# Side-chain changes in a minibinder modelled against a YbhB/YbcL family protein

Target, a YbhB/YbcL family Raf kinase inhibitor-like protein: MKLTSPAFEQSGAIPTRYTCQGGDVSPPLAIADVPDGTKSLALIVDDPDAPVGLWVHWLVWNLDPTLTEIPAGTVPRGGVEGTTSAKTTGYHGPCPPDREHRYYFKVFALDTLLELPPSTAKADLEAAMEGHIVNHAELMGRYEQT

Starting binder, 90 residues: QSPRERLRRIQAAVEMIKDLVVRGEYDVLAEKVREIEEVEREAREVVERYLGDDPEARRFLRRFELFVRVLRNFLERWRRSGGKAELRLG

The two are predicted to dock like this:
């Protein structure tokens, strides 16, 4: 399973458009080699470099397992967006207050759909995914405010 | 109490403050701003006077000072907006 972006390379800089200093919209993503029998995809974007430790930027689940692309600034087809560390739903772009932070885009192939409300935060999403993950992939991007 | 024991107690206090942020307990945090600033002052004293050669201690202090500054500025905006400001730490 593989996760890439046409907007930035692995370990590369996230373009300003996808951050608080630009459009604050989700970057485009490409997904490949999803295992046969996958029932849904889940997406977690988080930042381990925040002053409080981990900052959650995006949660999505129940994505169509046949997706090969997620266009910039779109809510993925069939996906439910969860509650980020900002206490809002939807993509919350990089906005590091101090220095360059690393942003991990993680996609998970699940053998089930999840019945979770949009108020769901990362810990409860991960608990619901436990025992259902058949594969995963990761893409890391960096950002520092100018 | 040793500098290391003081630092450990400060780190435990910082973890409690972080937990309030994670839970969104902004009204509790707003009531405790003065206490949070006192923890920051003690952290600065301990690290600068006794642990200045320890890069881990210095890193902890810099991150905590930043955290307090961002949190204080956010809580001011949050109160002024009637709870509509968003916290951005990442």
């Amino acid at each position: 399973m593989k996760l890439t972006s046409p907007a930035f390379e692995q370990s590369g800089a996230i373009p300003t458009r996808y951050t608080c200093q630009g459009g604050d919209v989700s970057p485009p993503l490409a997904i490949a080699d999803v295992p046969d029998g996958t029932k849904s995809l889940a997406l977690i974007v988080d930042d381990p470099d925040a002053p409080v430790g981990l900052w959650v930027h995006w949660l999505v689940w129940n994505l169509d397992p046949t997706l090969t692309e997620i266009p910039a600034g779109t809510v993925p087809r069939g996906g439910v967006e969860g509650t980020t560390s900002a206490k809002t739903t939807g993509y919350h772009g990089p906005c590091p207050p101090d220095r360059e932070h690393r942003y991990y885009f993680k996609v998970f192939a699940l053998d089930t759909l999840l019945e979770l409300p949009p108020s769901t935060a990362k810990a409860d999403l991960e608990a619901a995914m436990e025992g259902h993950i058949v594969n995963h992939a990761e893409l890391m991007g960096r950002y520092e405010q100018t | 109490q040793s500098p290391r024991e003081r630092l450990r107690r400060i780190q435990a206090a910082v973890e409690m403050i972080k937990d309030l942020v994670v839970r969104g307990e902004y009204d509790v945090l707003a009531e405790k701003v003065r206490e949070i600033e006192e923890v920051e002052r003690e952290a600065r004293e301990v690290v600068e006077r006794y642990l200045g050669d320890d890069p881990e201690a210095r890193r902890f202090l810099r991150r905590f000072e930043l955290f307090v500054r961002v949190l204080r500025n956010f809580l001011e905006r949050w109160r002024r907006s009637g709870g509509k400001a968003e916290l951005r730490l990442g």

The site was formed mainly by target loops. Helices 1 and 3 of the binder met target P51, V52, K87 and D98, while its C-terminal tail lay along target W55 and the stretch from H92 to C95.

Every structure and outcome below came from computational prediction, and none was measured. Each design was made from the current lead, initially the starting binder, and compared with it. Residues belong to the binder unless assigned to the target.

## 1. L66K+L89A

L66 in helix 3 rested on target D98, and L89 in the tail on target V52 and W55. The predicted verdict on L66K+L89A was reduced binding. A89 kept the same partners, but K66 sat near the like charge of target R99. Repulsion or the smaller nonpolar surface of alanine could have been responsible.

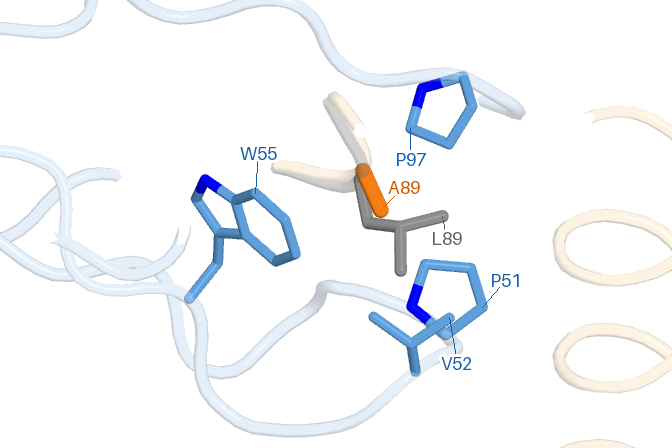
L89A beside target P51, V52, W55 and P97, with the old side chain in gray, the new one in orange and target residues in blue. Here and below, any dashes link polar atoms that lie close in one sampled model; some don't hold up in repeat predictions, and the text doesn't count them.

## 2. E86D+R88I

In the tail, E86 touched target T88. R88 lay against target C20, H92 and C95, formed a salt bridge with target D24, and hydrogen-bonded to target H92 and the G93 backbone. In the E86D+R88I variant, predicted recognition of the target was poorer. D86 found no stable partner, I88 kept only its packing on target H92 and C95, and L87 left target W55. Isoleucine cannot supply arginine's charge or hydrogen bonds, which probably contributed.

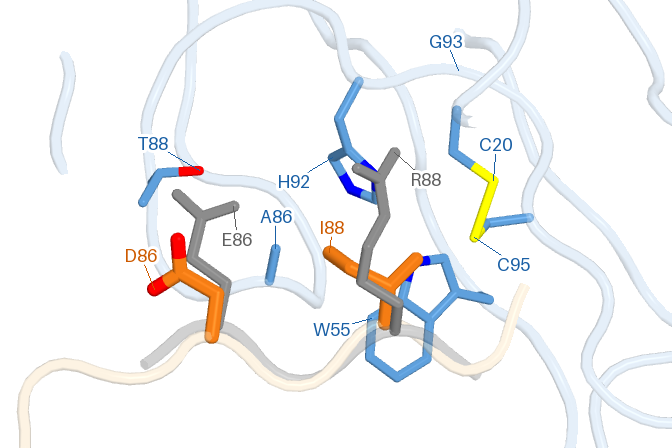
E86D and R88I near target T88, H92, G93 and C95.

## 3. E86R+R88M

The same contact with target T88 and polar network around target D24 were involved here. E86R+R88M amounted to a downgrade in modelled binding. R86 still touched target T88, and M88 reached target H92 and C95 without any polar bonds. A long nonpolar chain apparently could not replace R88, even with another arginine nearby.

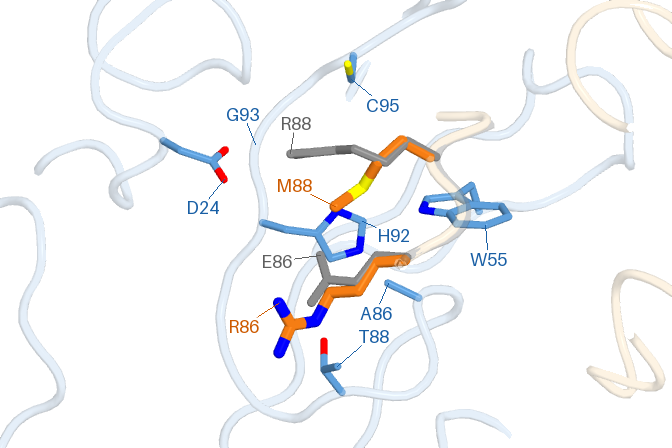
E86R and R88M near target D24, T88, H92 and C95.

## 4. R63E+N73D

In helix 3, R63 hydrogen-bonded to the backbone of target D49 but lay close to target R99, while N73 had no persistent contact. Computed against the current lead, R63E+N73D was positive for binding and became the new lead. Neither acidic residue held a steady target contact. Relief of repulsion from target R99 may have outweighed the lost hydrogen bond, although N73D could also have contributed.

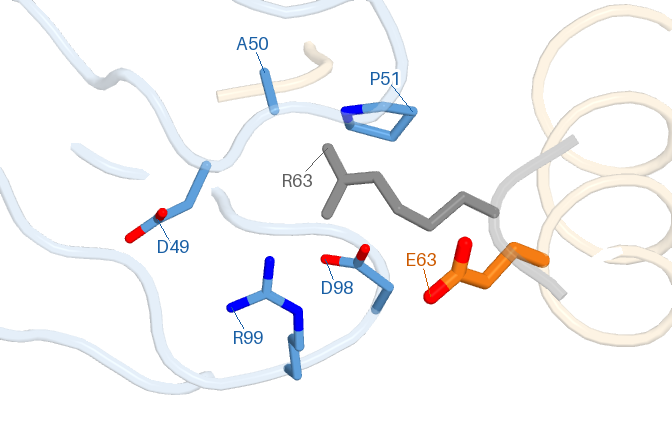
R63E near target D49, D98 and R99.

## 5. L89M+G90I

L89 now nestled against target P51, V52 and W55, and the terminal G90 made a backbone-to-backbone hydrogen bond with target C95. For the binder in complex with the target, L89M+G90I was predicted to reduce affinity sharply. No reliable binding arrangement emerged, so new contacts could not be assigned. A branched side chain may not have fitted where glycine approached the target backbone.

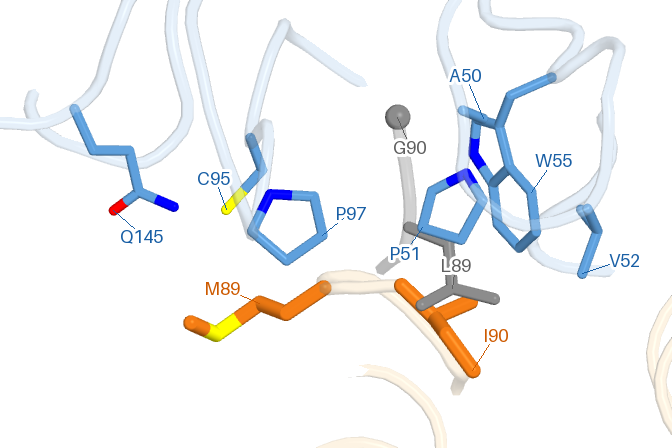
L89M and G90I, with the variant laid onto the earlier design's pose, near target V52, W55 and C95.

## 6. G24M+L89E

G24, in a loop, grazed target K87, and L89 occupied the nonpolar patch of target P51, V52 and W55. The prediction placed G24M+L89E far below the current lead. The binder shifted, with M24 meeting target S85 and K87 and new contacts forming at Y26 and V70, while K18 and V22 left target V52. E89 remained against target V52 and W55, where the cost of shielding its charge from water may have outweighed those gains.

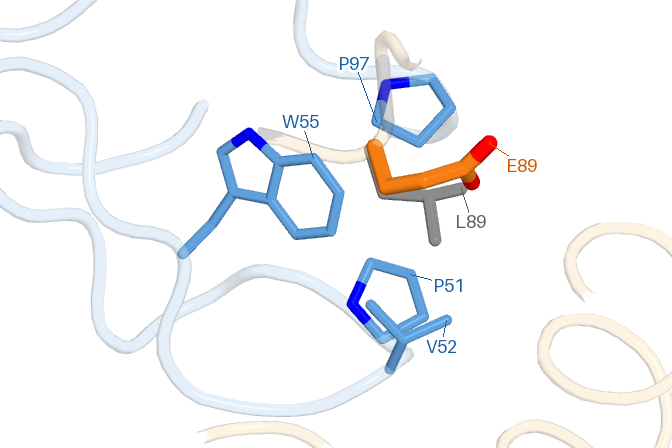
L89E beside target P51, V52 and W55.

## 7. L66F+F67L

In helix 3, L66 touched target D98 and F67 touched target V52. The computed verdict on L66F+F67L was essentially unchanged binding, and the lead was kept. F66 spread across target P51, P97 and D98, whereas L67 scarcely reached target V52. The hydrogen bond from K18 to target P51 and the contact of E86 with target T88 disappeared. Gains and losses plausibly cancelled.

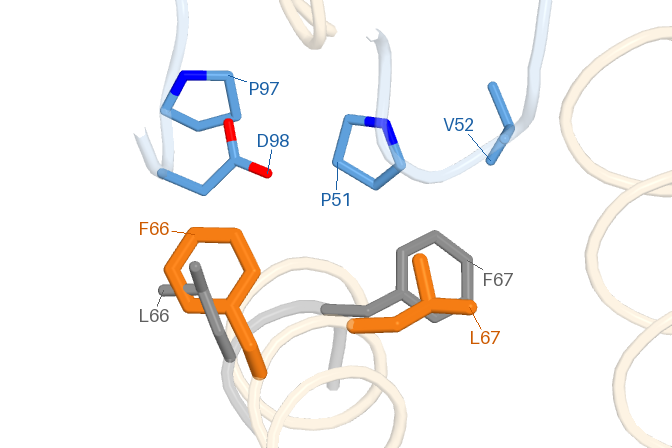
L66F and F67L near target P51, V52, P97 and D98.

## 8. E86D+L89I

E86 lay against target T88, and L89 against target P51, V52 and W55. In the E86D+L89I variant, modelled recognition was intact but no better, so neither change was retained. D86 hydrogen-bonded to target H92, and I89 touched target P51 and W55. Isoleucine probably preserved enough of leucine's bulk and nonpolar character. Tolerance of D86 here also pointed toward R88I as the costlier change in design 2.

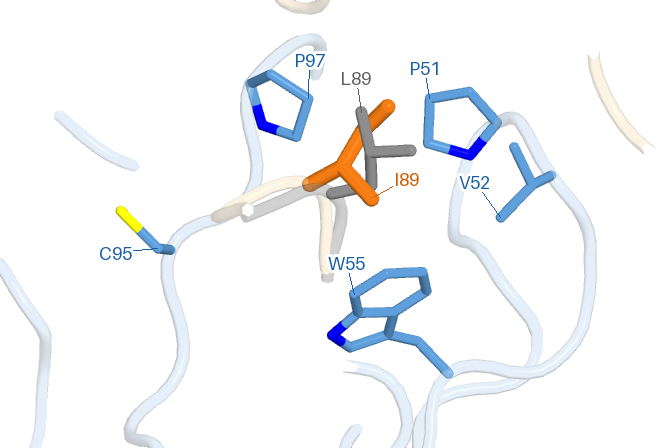
L89I beside target P51, V52 and W55.

## 9. Q11E+K18I

In helix 1, Q11 had no lasting target contact, while K18 leaned on target V52 and hydrogen-bonded to the backbone of target P51. Q11E+K18I was a large upgrade in predicted binding and became the current lead, carrying R63E+N73D with it.

E11 made no steady contact, but I18 packed against both target V52 and W55. V22 moved from target V52 onto target W55, A86 and K87, giving up its backbone hydrogen bond to the last of these, and V21 also left target V52. Replacing a charged side chain with a compact hydrophobic one probably seated the helix better against the tryptophan, though K18I was never tested alone.

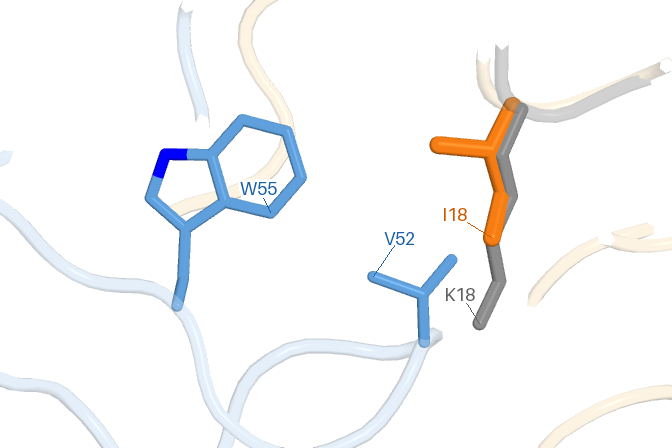
K18I beside target V52 and W55, with the old binder laid onto the new pose.

## 10. I18F+E63Y

I18 bridged target V52 and W55, and E63 now rested on target G53. Computed against the current lead, I18F+E63Y was strongly negative for binding. Y63 touched target P51, and F18 reached only target V52. V22 exchanged its packing on target W55, A86 and K87 for its earlier backbone hydrogen bond. The larger ring at position 18 may have unseated helix 1, a loss that added contacts at L66 and L87 did not appear to offset.

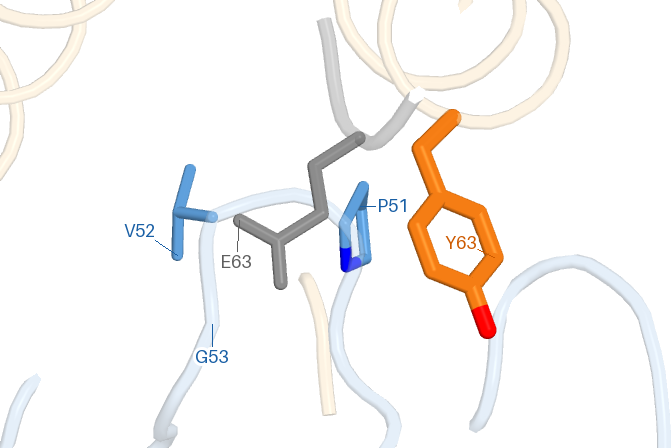
E63Y near target P51, V52 and G53.

## 11. I18L+L89F

I18 and L89 both lay against target V52 and W55. In the modelled complex, I18L+L89F was strongly affinity-reducing. F89 kept both partners and added target P51, but L18 lost target W55, and V22 rearranged as in design 10. Because leucine matches isoleucine in size, side-chain shape may have mattered at position 18. Crowding by F89 was another possibility.

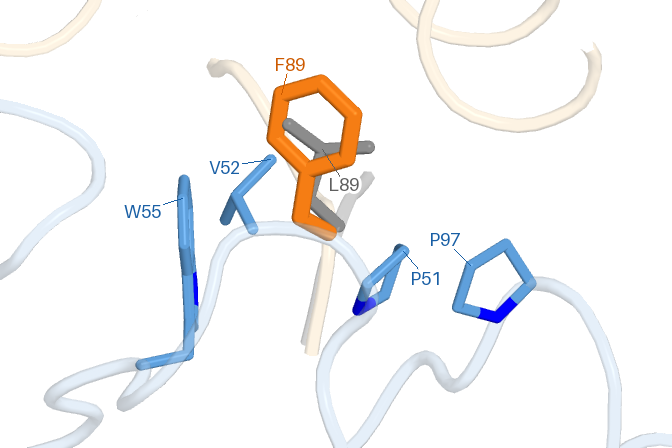
L89F beside target P51, V52 and W55.

## 12. L20F+G90R

L20 in helix 1 had no regular target partner, while the G90 backbone hydrogen-bonded to target C95 and Y103. L20F+G90R fell far below the current lead in predicted binding. The complex could not be modelled with confidence. As in design 5, a side chain at the terminus may have kept the tail from settling into place, although an effect of L20F could not be excluded.

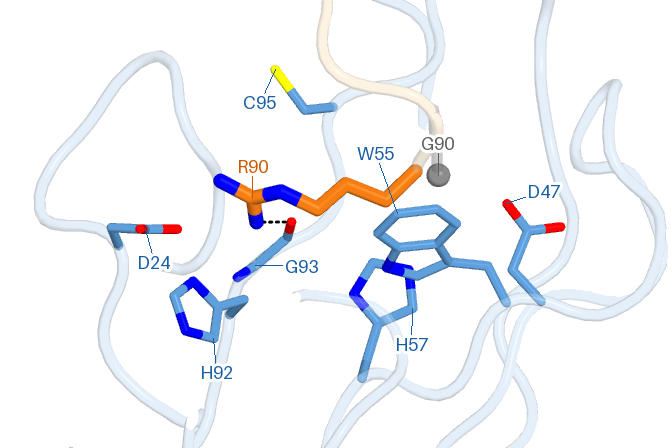
G90R near target D47, W55, H57 and C95.

## 13. E63N+V70Y

In helix 3, E63 touched target G53, and V70 sat against target P51, P97 and D98. The predicted verdict on E63N+V70Y was greatly reduced binding. N63 only brushed target P51, V52 and G53. Y70 gained a hydrogen bond to target D98 but lost target P97, and L66 parted from target P51. The bulky tyrosine may have disturbed packing on the prolines, or the negative charge at position 63 may have been missed.

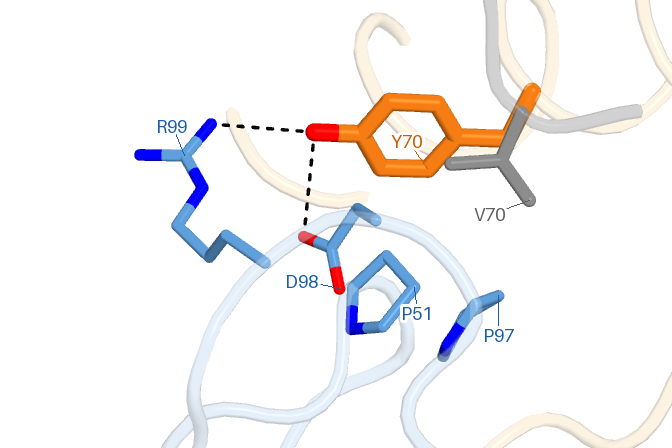
V70Y near target P51, P97 and D98.

## 14. F64Y+F67Y

Also in helix 3, F64 skimmed target P51, and F67 covered target P51 and V52. In the F64Y+F67Y variant, computed recognition was poorer. Both tyrosines kept those contacts, while V22 lost target W55. The added hydroxyls may have been awkward in nonpolar surroundings, but the local contacts did not explain the decline.

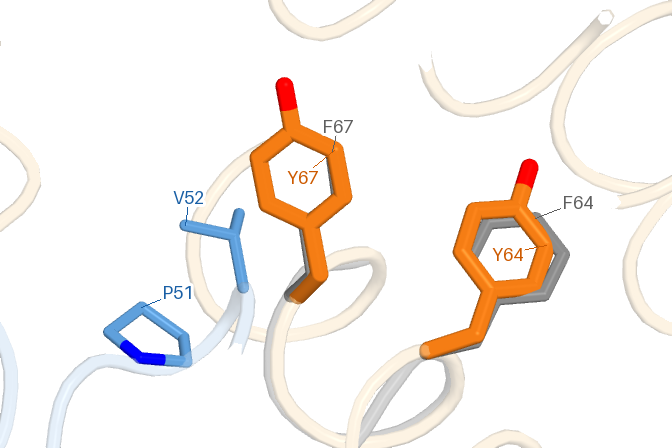
F64Y and F67Y beside target P51 and V52.

## 15. V22K+L66E

V22 fitted against target W55, A86 and K87, and L66 against target P51. V22K+L66E represented a severe downgrade in predicted binding. K22 lay on target V52 and made a backbone hydrogen bond to target K87, E66 moved beside target D98, and G90 lost its bond to target Y103. Each change replaced nonpolar packing with a charge near a like-charged target residue, so either could have been costly.

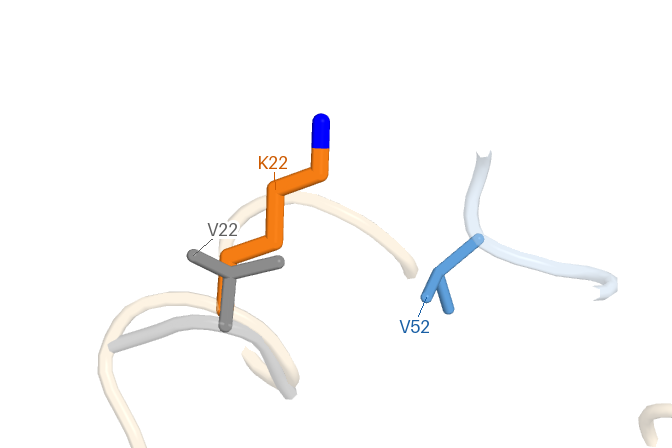
V22K beside target V52, with the old binder laid onto the new pose.

## 16. L66E+G90R

L66 contacted target P51, and G90 tied the tail to target C95 and Y103. Computed against the current lead, L66E+G90R was heavily negative for binding. The prediction gave no dependable placement of the binder. Designs 12 and 16 shared both G90R and this behavior, whereas L66E had allowed a defined complex in design 15, implicating the terminal arginine.

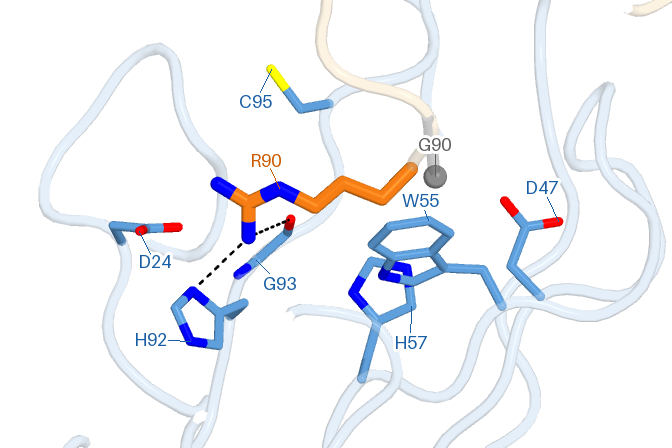
G90R amid target D24, H57, H92 and C95.

## 17. R88L+G90Y

R88 held the polar network with target D24, H92 and G93, and G90 bonded to target C95 and Y103. For the complex, R88L+G90Y was predicted to lower affinity greatly. The binder's position was again uncertain. Earlier replacements of R88 had left a defined complex, while every design lacking G90 had not, suggesting too little room for a large terminal side chain.

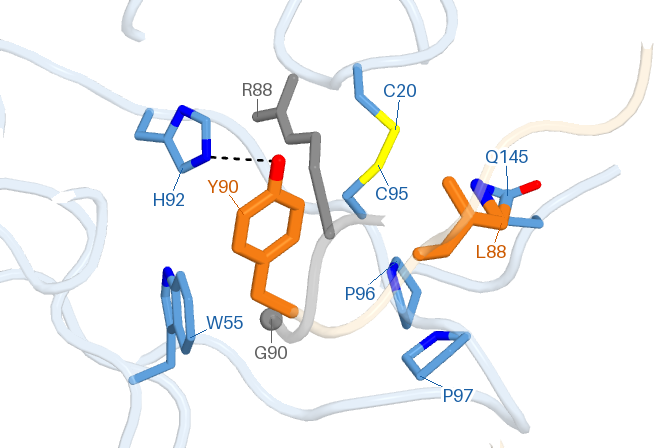
R88L and G90Y near target C20, W55, H92 and C95.

## 18. I18M+E63L

I18 spanned target V52 and W55, and E63 lay on target G53. Modelling placed I18M+E63L far below the current lead. M18 touched only target V52, and L63 just grazed target D98. V22 again traded its packing for the backbone hydrogen bond, while E86 gained contacts with target T88 and H92. All replacements of I18 had now shown this V22 rearrangement, suggesting that isoleucine's branching near the backbone helped seat helix 1.

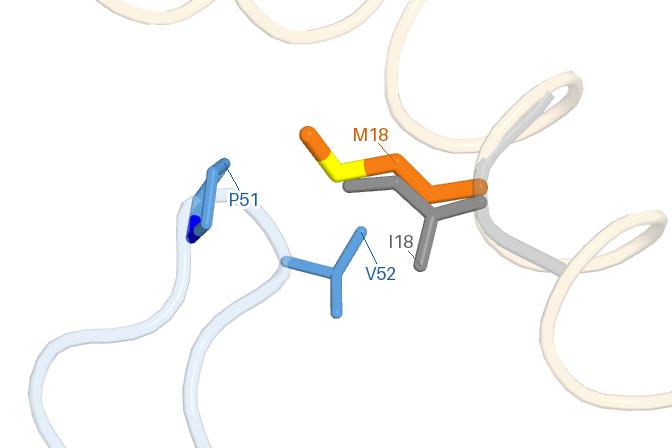
I18M beside target P51 and V52, with the old binder laid onto the new pose.

## What the predictions favored

Design 9 was the best overall, combining Q11E+K18I+R63E+N73D. It had a confidently modelled interface and far better predicted binding than the starting binder.

Final binder: QSPRERLRRIEAAVEMIIDLVVRGEYDVLAEKVREIEEVEREAREVVERYLGDDPEARRFLREFELFVRVLRDFLERWRRSGGKAELRLG

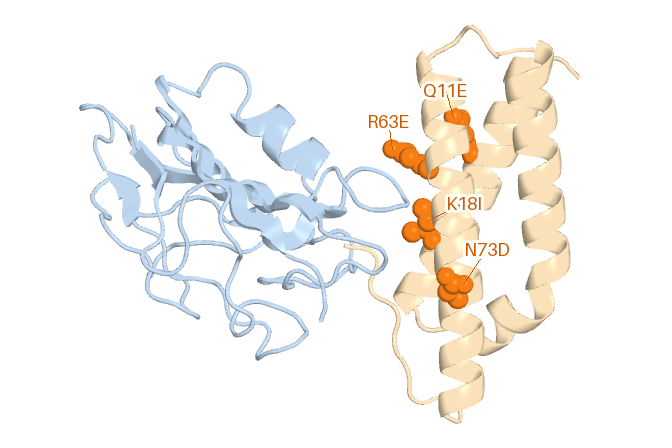
The final complex, with the target in pale blue, the binder in pale orange and the side chains that differed from the start as orange spheres.

Because changes came in pairs, preferences at single positions remained inferences. The predictions favored hydrophobic side chains of suitable shape around target P51, V52 and W55. These were isoleucine at 18, valine at 22, and leucine at 89, where isoleucine was also tolerated. Helix 3 covered target P51 with L66, F67 and V70, and glutamate at 63 was preferred to the arginine that had sat near target R99. In the tail, the models favored R88 for its bonds to target D24, H92 and G93, and G90 for backbone bonding to target C95 and Y103.

The predictions argued against charges at 22, 66 or 89, nonpolar replacements for R88, and tyrosine at 67 or 70. The steepest modelled losses included every design that put a large side chain at 90 or replaced I18, even with another hydrophobic residue.